# A nanobody against the tail fibre assembly protein gpK

The target is the virus tail fibre assembly protein lambda gpK: MATKTTGAELKAFYNDDQYWRKTPDSGSDDVWHEDLVLVVNGAEVDDHFSIEDDLKNDDQVTIVDGFVTSNIAGFKEVSFESFFKAWRKKQNTAYLSVSVPKEKLEAVRAAIIAAGGSVA

The starting nanobody, numbered sequentially like the target: QVQLQESGGGLVQPGGSLRLSCAASGSIFSKFDLGWYRQPPGKQREWVATITSDGSTYYADSVKGRFAISRDNAKNTVYLQMNDLKPEDTAVYYCNARYLRRRSWGQGTQVTVSS

Here is the predicted structure of the unmutated complex.
Amino acid sequence: MATKTTGAELKAFYNDDQYWRKTPDSGSDDVWHEDLVLVVNGAEVDDHFSIEDDLKNDDQVTIVDGFVTSNIAGFKEVSFESFFKAWRKKQNTAYLSVSVPKEKLEAVRAAIIAAGGSVA
Amino acid sequence: QVQLQESGGGLVQPGGSLRLSCAASGSIFSKFDLGWYRQPPGKQREWVATITSDGSTYYADSVKGRFAISRDNAKNTVYLQMNDLKPEDTAVYYCNARYLRRRSWGQGTQVTVSS
């Protein structure tokens, strides 16, 4: 199923400079996308469309196609949809660090899992 | 999506000059940062020059003073003037257009500097 979002959420994703690994110099590649296909309010947009300039906060957006790539060593090309979903998941995830006595480690790990969290 | 087509490559003697052109279609050209990259034989693609949408120019150290990038927004075209060419400038040269997170690449044009 194609991923649906709002204009507001897609713009927030698109403007997240850390997630896109923007670098400040004029010769370094960052993470970028190619071949993006969006449906906005039921109509496929053309290559004049700009997420930054043309997308309204309340627009209903479907991500249909596109990919994300980089020259960063080890970066694996992914679909635009997958890159967006991974970002969305990070927005809904909190991280914490804990200190526990060694004899209580498994009990604390189990409590975190029981509450719906994840432990490495 | 923006389509880019390079031209002007060829064989040239050391010390010679070439002018590369890249024509863009299908998009709003004046908003793009435009650039040239090159891939020497057996090496990774490397950045050569950039001209921003506001006209500022930037160059890799290896080409400063020898190469000049320019743009003609009325013709949707970016140029790379290459002077004082050296054998190490031999590469496939790629045109690149960037707008925010979006990039487009041309298919490349071969430049060979050989005596």

All structures and binding outcomes here are predictions from modelled complexes, not measurements.

## CDR1 and the target's His48

The first design puts aspartate in place of the nanobody's Gly26 and glutamine in place of Ser27, with no predicted change in binding. Both original residues only graze the target's Asp47 and His48. Asp26 adds a hydrogen bond to that histidine, to no evident benefit, so the starting sequence remains the baseline.

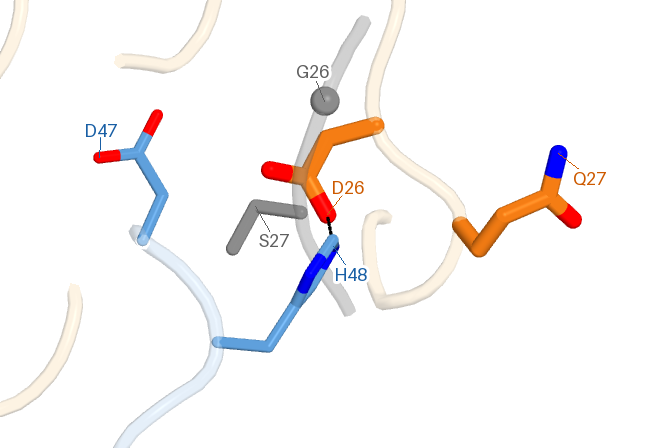
Asp26 and Gln27 near the target's Asp47 and His48, with old side chains gray, new ones orange and target residues blue. The close-ups each come from a single predicted structure, whose polar contacts are dashed; some don't hold up in repeat predictions, and the text doesn't count them.

## CDR2, CDR3 and the acidic surface

Leucine in place of Tyr58, with lysine in place of Arg103, also leaves predicted binding level. Leu58 loses most of the tyrosine's contact with the target's Ser26. Lys103 gives up salt bridges to the target's Asp29 and Asp30, yet still rests on Trp32 and pairs backbones with His33. Those salt bridges appear dispensable.

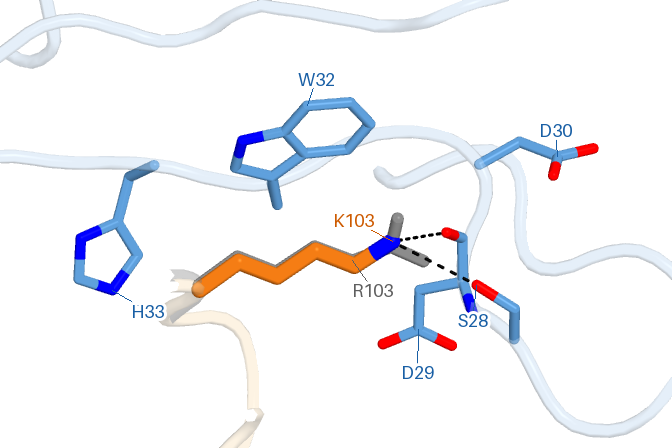
Lysine in place of Arg103, with the target's Asp29, Asp30, Trp32 and His33.

Tyrosine in place of Arg98, with glutamate in place of Arg101, is predicted to diminish binding. The variant has no reliable binding pose. Arg98 only brushes the target's Asp30, whereas Arg101 lies against Tyr14 and Trp20, hydrogen-bonds to Tyr14 and His33, and forms a salt bridge with Asp17. Putting a negative charge beside that aspartate is the likelier cause, though neither mutation is tested alone.

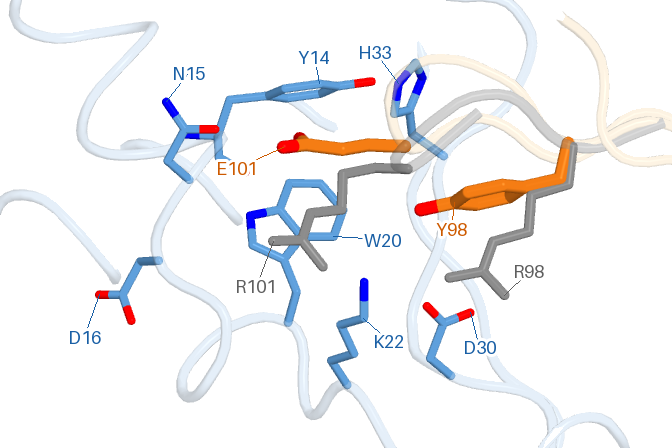
Tyr98 and Glu101 overlaid on the baseline pose, near the target's Tyr14, Trp20 and Asp30.

Aspartate in place of Arg102 is predicted to boost binding, and becomes the baseline. Both side chains lie against the target's His33. The arginine's hydrogen bond to the target's Asp47 backbone disappears, as does one from the nanobody's Gln1, while its Tyr99 gains packing against the target's Asp53. Despite the acidic surface, a short side chain may fit here better than a long, positive one.

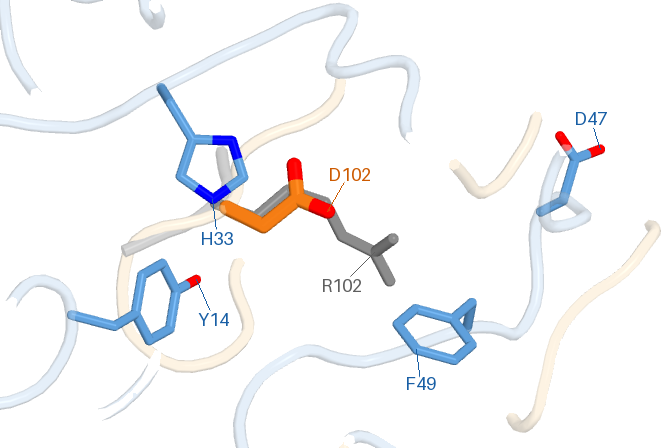
Aspartate in place of Arg102, near the target's His33 and Asp47.

## Around the target's Tyr14, His33 and His48

With threonine in place of Ser27 and isoleucine in place of Leu100, predicted binding holds steady. Both mutations are conservative: Thr27 still skims the target's His48, and Ile100 keeps the leucine's contacts with the target's Tyr14 and Glu52.

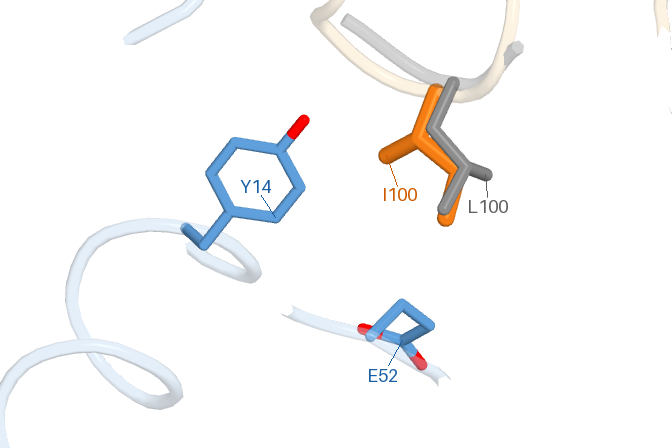
Isoleucine in place of Leu100, beside the target's Tyr14 and Glu52.

Tryptophan in place of Asp102 is predicted to diminish binding. It too contacts the target's His33, but the nanobody's Tyr99 no longer packs against the target's Asp53. The large ring may disturb how the rest of CDR3 sits.

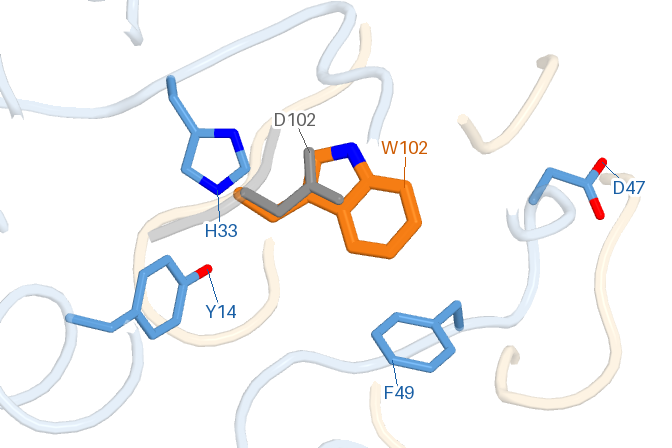
Tryptophan in place of Asp102, near the target's Tyr14, His33 and Phe49.

Phenylalanine in place of Gly26 makes no appreciable difference to predicted binding. The ring hardly reaches the target's Asp47 and His48, so its bulk adds little contact. Elsewhere, the nanobody's Trp105 loses a hydrogen bond to the target's Glu34.

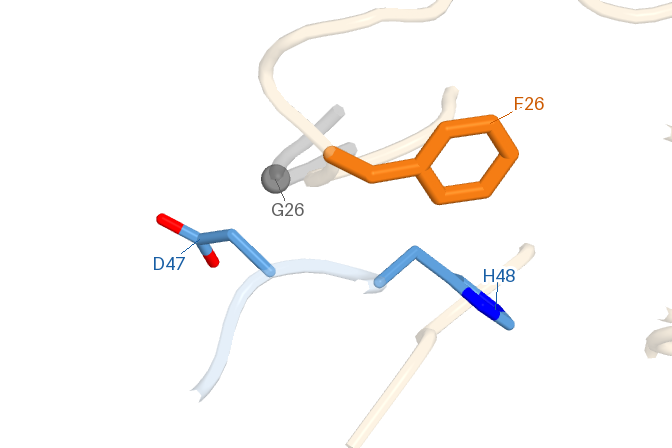
Phenylalanine in place of Gly26, near the target's Asp47 and His48.

Isoleucine in place of Leu100, now alone, is again predicted to be neutral. It preserves the packing on the target's Tyr14 and Glu52, which seem indifferent to where the side chain branches.

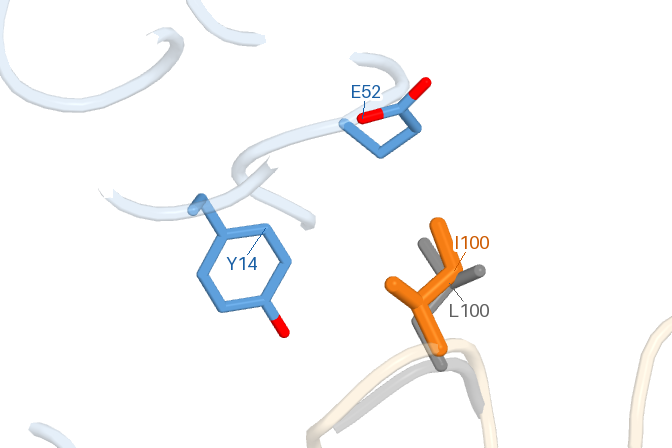
The single Ile100 mutation, with the target's Tyr14 and Glu52.

Arginine in place of Ser27, with isoleucine in place of Asp102, is predicted to diminish binding sharply. No dependable pose emerges, so there are no new contacts to explain the loss. Ser27 is marginal at the target's His48, while Asp102 sits directly against His33, making the branched, hydrophobic isoleucine a plausible but unproven cause.

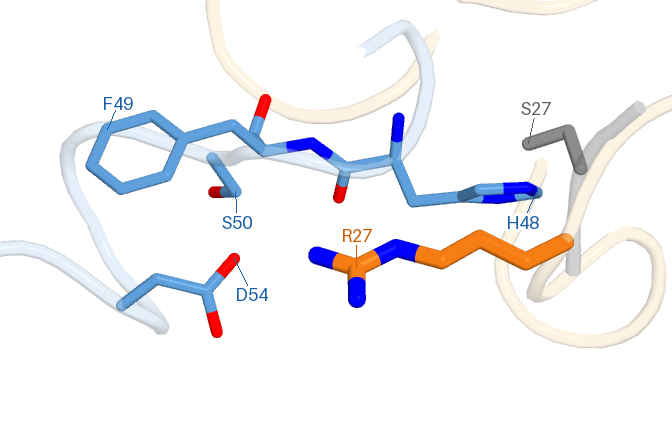
Arg27 overlaid on the baseline pose, near the target's His48, Ser50 and Asp54.

Glycine in place of Leu100, with serine in place of Asp102, is predicted to boost binding, and both mutations enter the baseline. Gly100 surrenders most contact with the target's Tyr14 and Glu52, while Ser102 stays against His33. The nanobody's Tyr99 now also rests on the target's Ser50. Small residues may let the loop settle better, though their separate contributions are unknown.

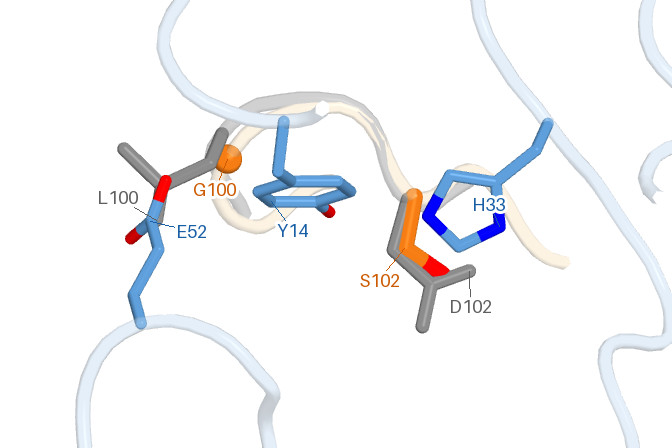
Gly100 and Ser102, with the target's Tyr14, His33 and Glu52.

Arginine in place of Ser27, this time with lysine in place of Arg101, leaves predicted binding much the same. Arg27 keeps packing on the target's His48 but loses the hydrogen bonds serine makes there in this baseline. Lys101 reproduces the arginine's contacts, including the salt bridge to the target's Asp17, suggesting that either long, positive side chain serves. Tolerance of Arg27 here adds to the suspicion on Ile102.

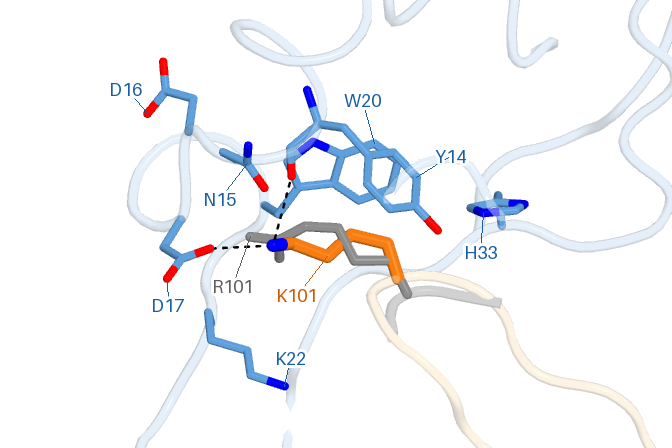
Lysine in place of Arg101, among the target's Tyr14, Asp17, Trp20 and His33.

## CDR3 along the target's Trp32 strand

Histidine in place of Gly100 and valine in place of Arg103 together have little predicted effect on binding. His100 restores packing on the target's Glu52. Val103 drops the salt bridge to the target's Asp30 but retains the Trp32 contact and backbone pairing with His33, so this pose appears not to need a charge there.

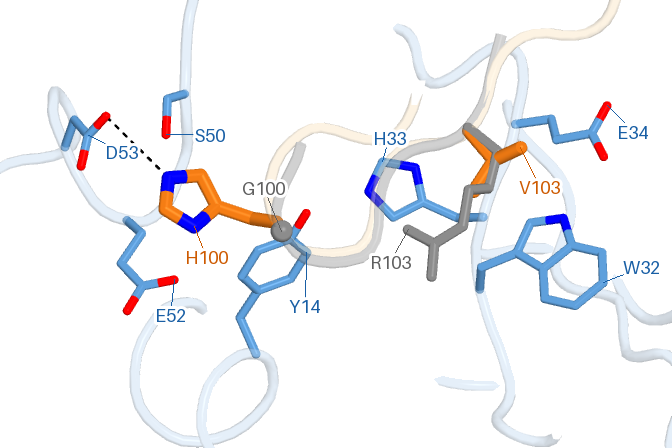
His100 and Val103, with the target's Trp32, His33 and Glu52.

A design with arginine in place of Tyr99 and tyrosine in place of Arg103 is predicted to boost binding, and becomes the baseline. Where Tyr99 packs on and hydrogen-bonds to the target's Asp53, Arg99 forms a salt bridge, and it also bonds to the His48 backbone. Tyr103 trades the salt bridge with the target's Asp30 for packing and hydrogen bonds with Asp29, while keeping Trp32 and His33.

The pose also shifts, bringing the nanobody's Gln44, Trp47 and Thr50 into new contacts with the target's Ala73, Ser28 and Gly27, respectively, as its Gln1 and Ser27 lose some. The gain could come from either mutation or both.

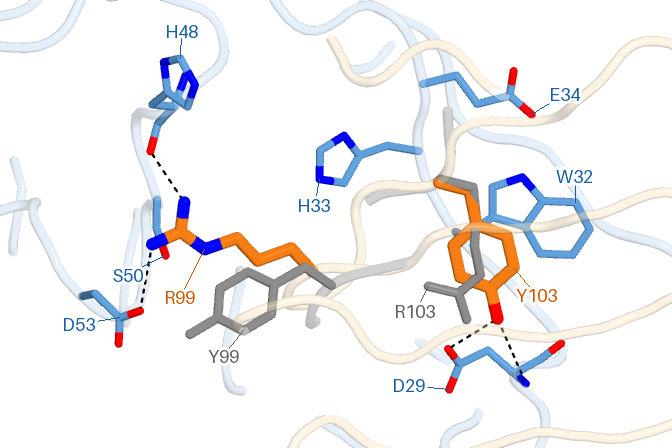
Arg99 and Tyr103, with the target's Asp29, Trp32, His48 and Asp53.

## The target's Gly27–Asp30 loop and its neighbours

Threonine in place of Tyr58 is predicted to leave binding about unchanged. The nanobody's residues 58 and 50 both lose hold of the target's Gly27. Its Arg98 moves its salt bridge from the target's Asp29 to Asp30, which Tyr103 now also contacts, perhaps compensating.

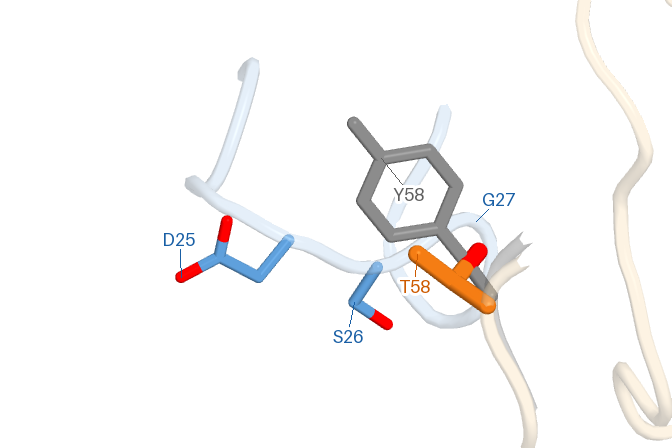
Threonine in place of Tyr58, near the target's Ser26 and Gly27.

Predicted binding is also unmoved by glutamine in place of Arg98 with aspartate in place of Ser102. Gln98 has no lasting target contact: it loses a salt bridge to the target's Asp29 but also removes a positive charge near Lys22, effects that may cancel. Asp102 keeps its backbone hydrogen bond to the target's His33 and adds packing there.

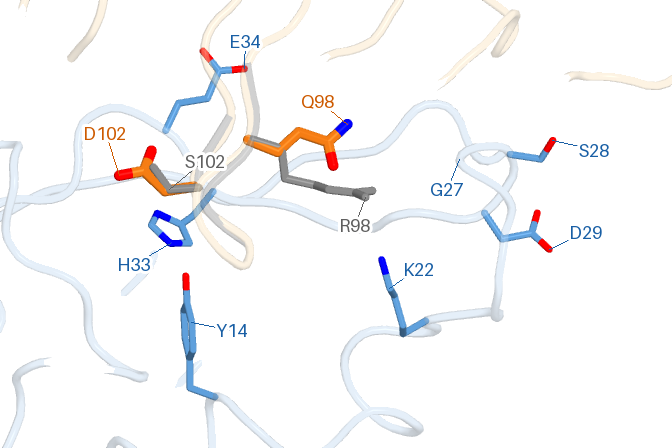
Gln98 and Asp102, with the target's Lys22, Asp29 and His33.

Phenylalanine in place of Leu34, again with aspartate in place of Ser102, gives no predicted gain or loss. Neither residue at position 34 steadily touches the target. Asp102 packs on the target's His33, this time without the backbone hydrogen bond. Serine and aspartate look roughly interchangeable here.

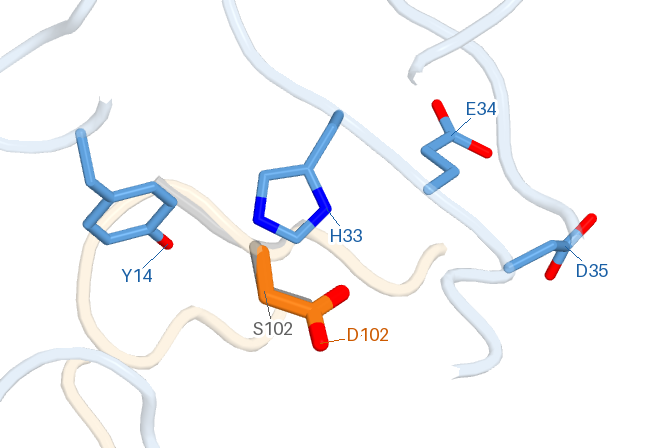
Aspartate in place of Ser102, near the target's His33 and Glu34.

Asparagine in place of Tyr103 is predicted to diminish binding greatly. It still meets the target's Trp32 and His33, but all of the tyrosine's contacts with Asp29 vanish. The nanobody's Gln44 and Thr50 also lose the target's Ala73 and Gly27. Since lysine and valine are tolerated in earlier baselines, the need for tyrosine's reach probably belongs to the shifted pose.

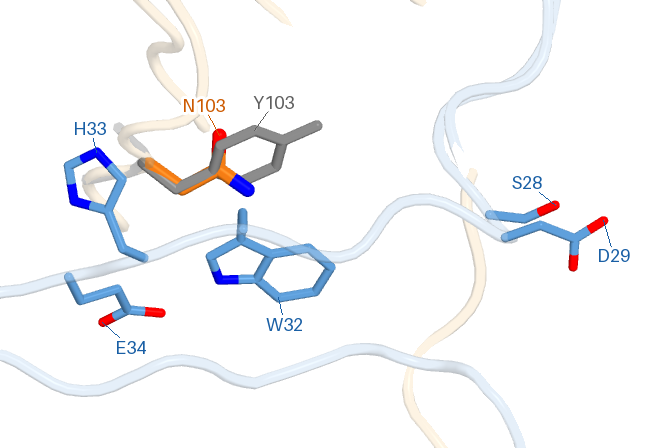
Asparagine in place of Tyr103, with the target's Asp29, Trp32 and His33.

## The whole interface

The best design carries Arg99, Gly100, Ser102 and Tyr103. Its interface is modelled with confidence, and it is predicted to bind far better than the starting nanobody.

Its sequence: QVQLQESGGGLVQPGGSLRLSCAASGSIFSKFDLGWYRQPPGKQREWVATITSDGSTYYADSVKGRFAISRDNAKNTVYLQMNDLKPEDTAVYYCNARRGRSYSWGQGTQVTVSS

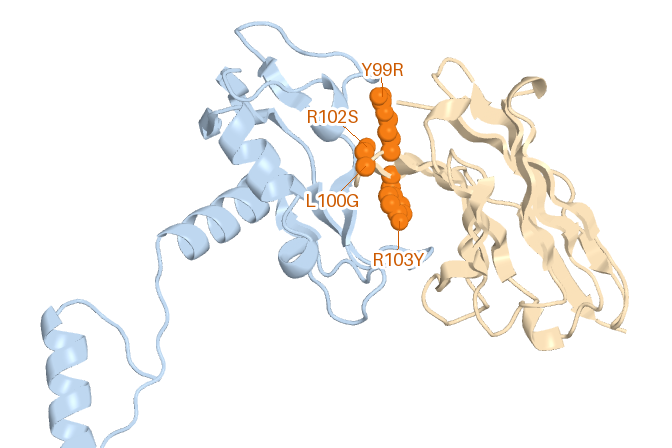
The final complex, with the target pale blue, the nanobody pale orange and mutated side chains as orange spheres.

The predictions favor an interface carried by CDR3, whose backbone pairs with the target's His33. Nanobody position 101 suits arginine or lysine, lying against the target's Tyr14 and Trp20 and reaching Asp17. Position 103 favors tyrosine, spanning the target's Trp32 and Asp29, in combination with Arg99 facing Asp53. Position 102 prefers a small, polar residue such as serine or aspartate, while position 100 needs no side chain. Positions 26, 27, 34 and 58 offer little to gain among the residues tried.

The predictions argue against bulky or hydrophobic residues at 102, asparagine at 103 and, less certainly, a negative charge at 101. Even on this acidic target, positive charge appears useful only where it fits.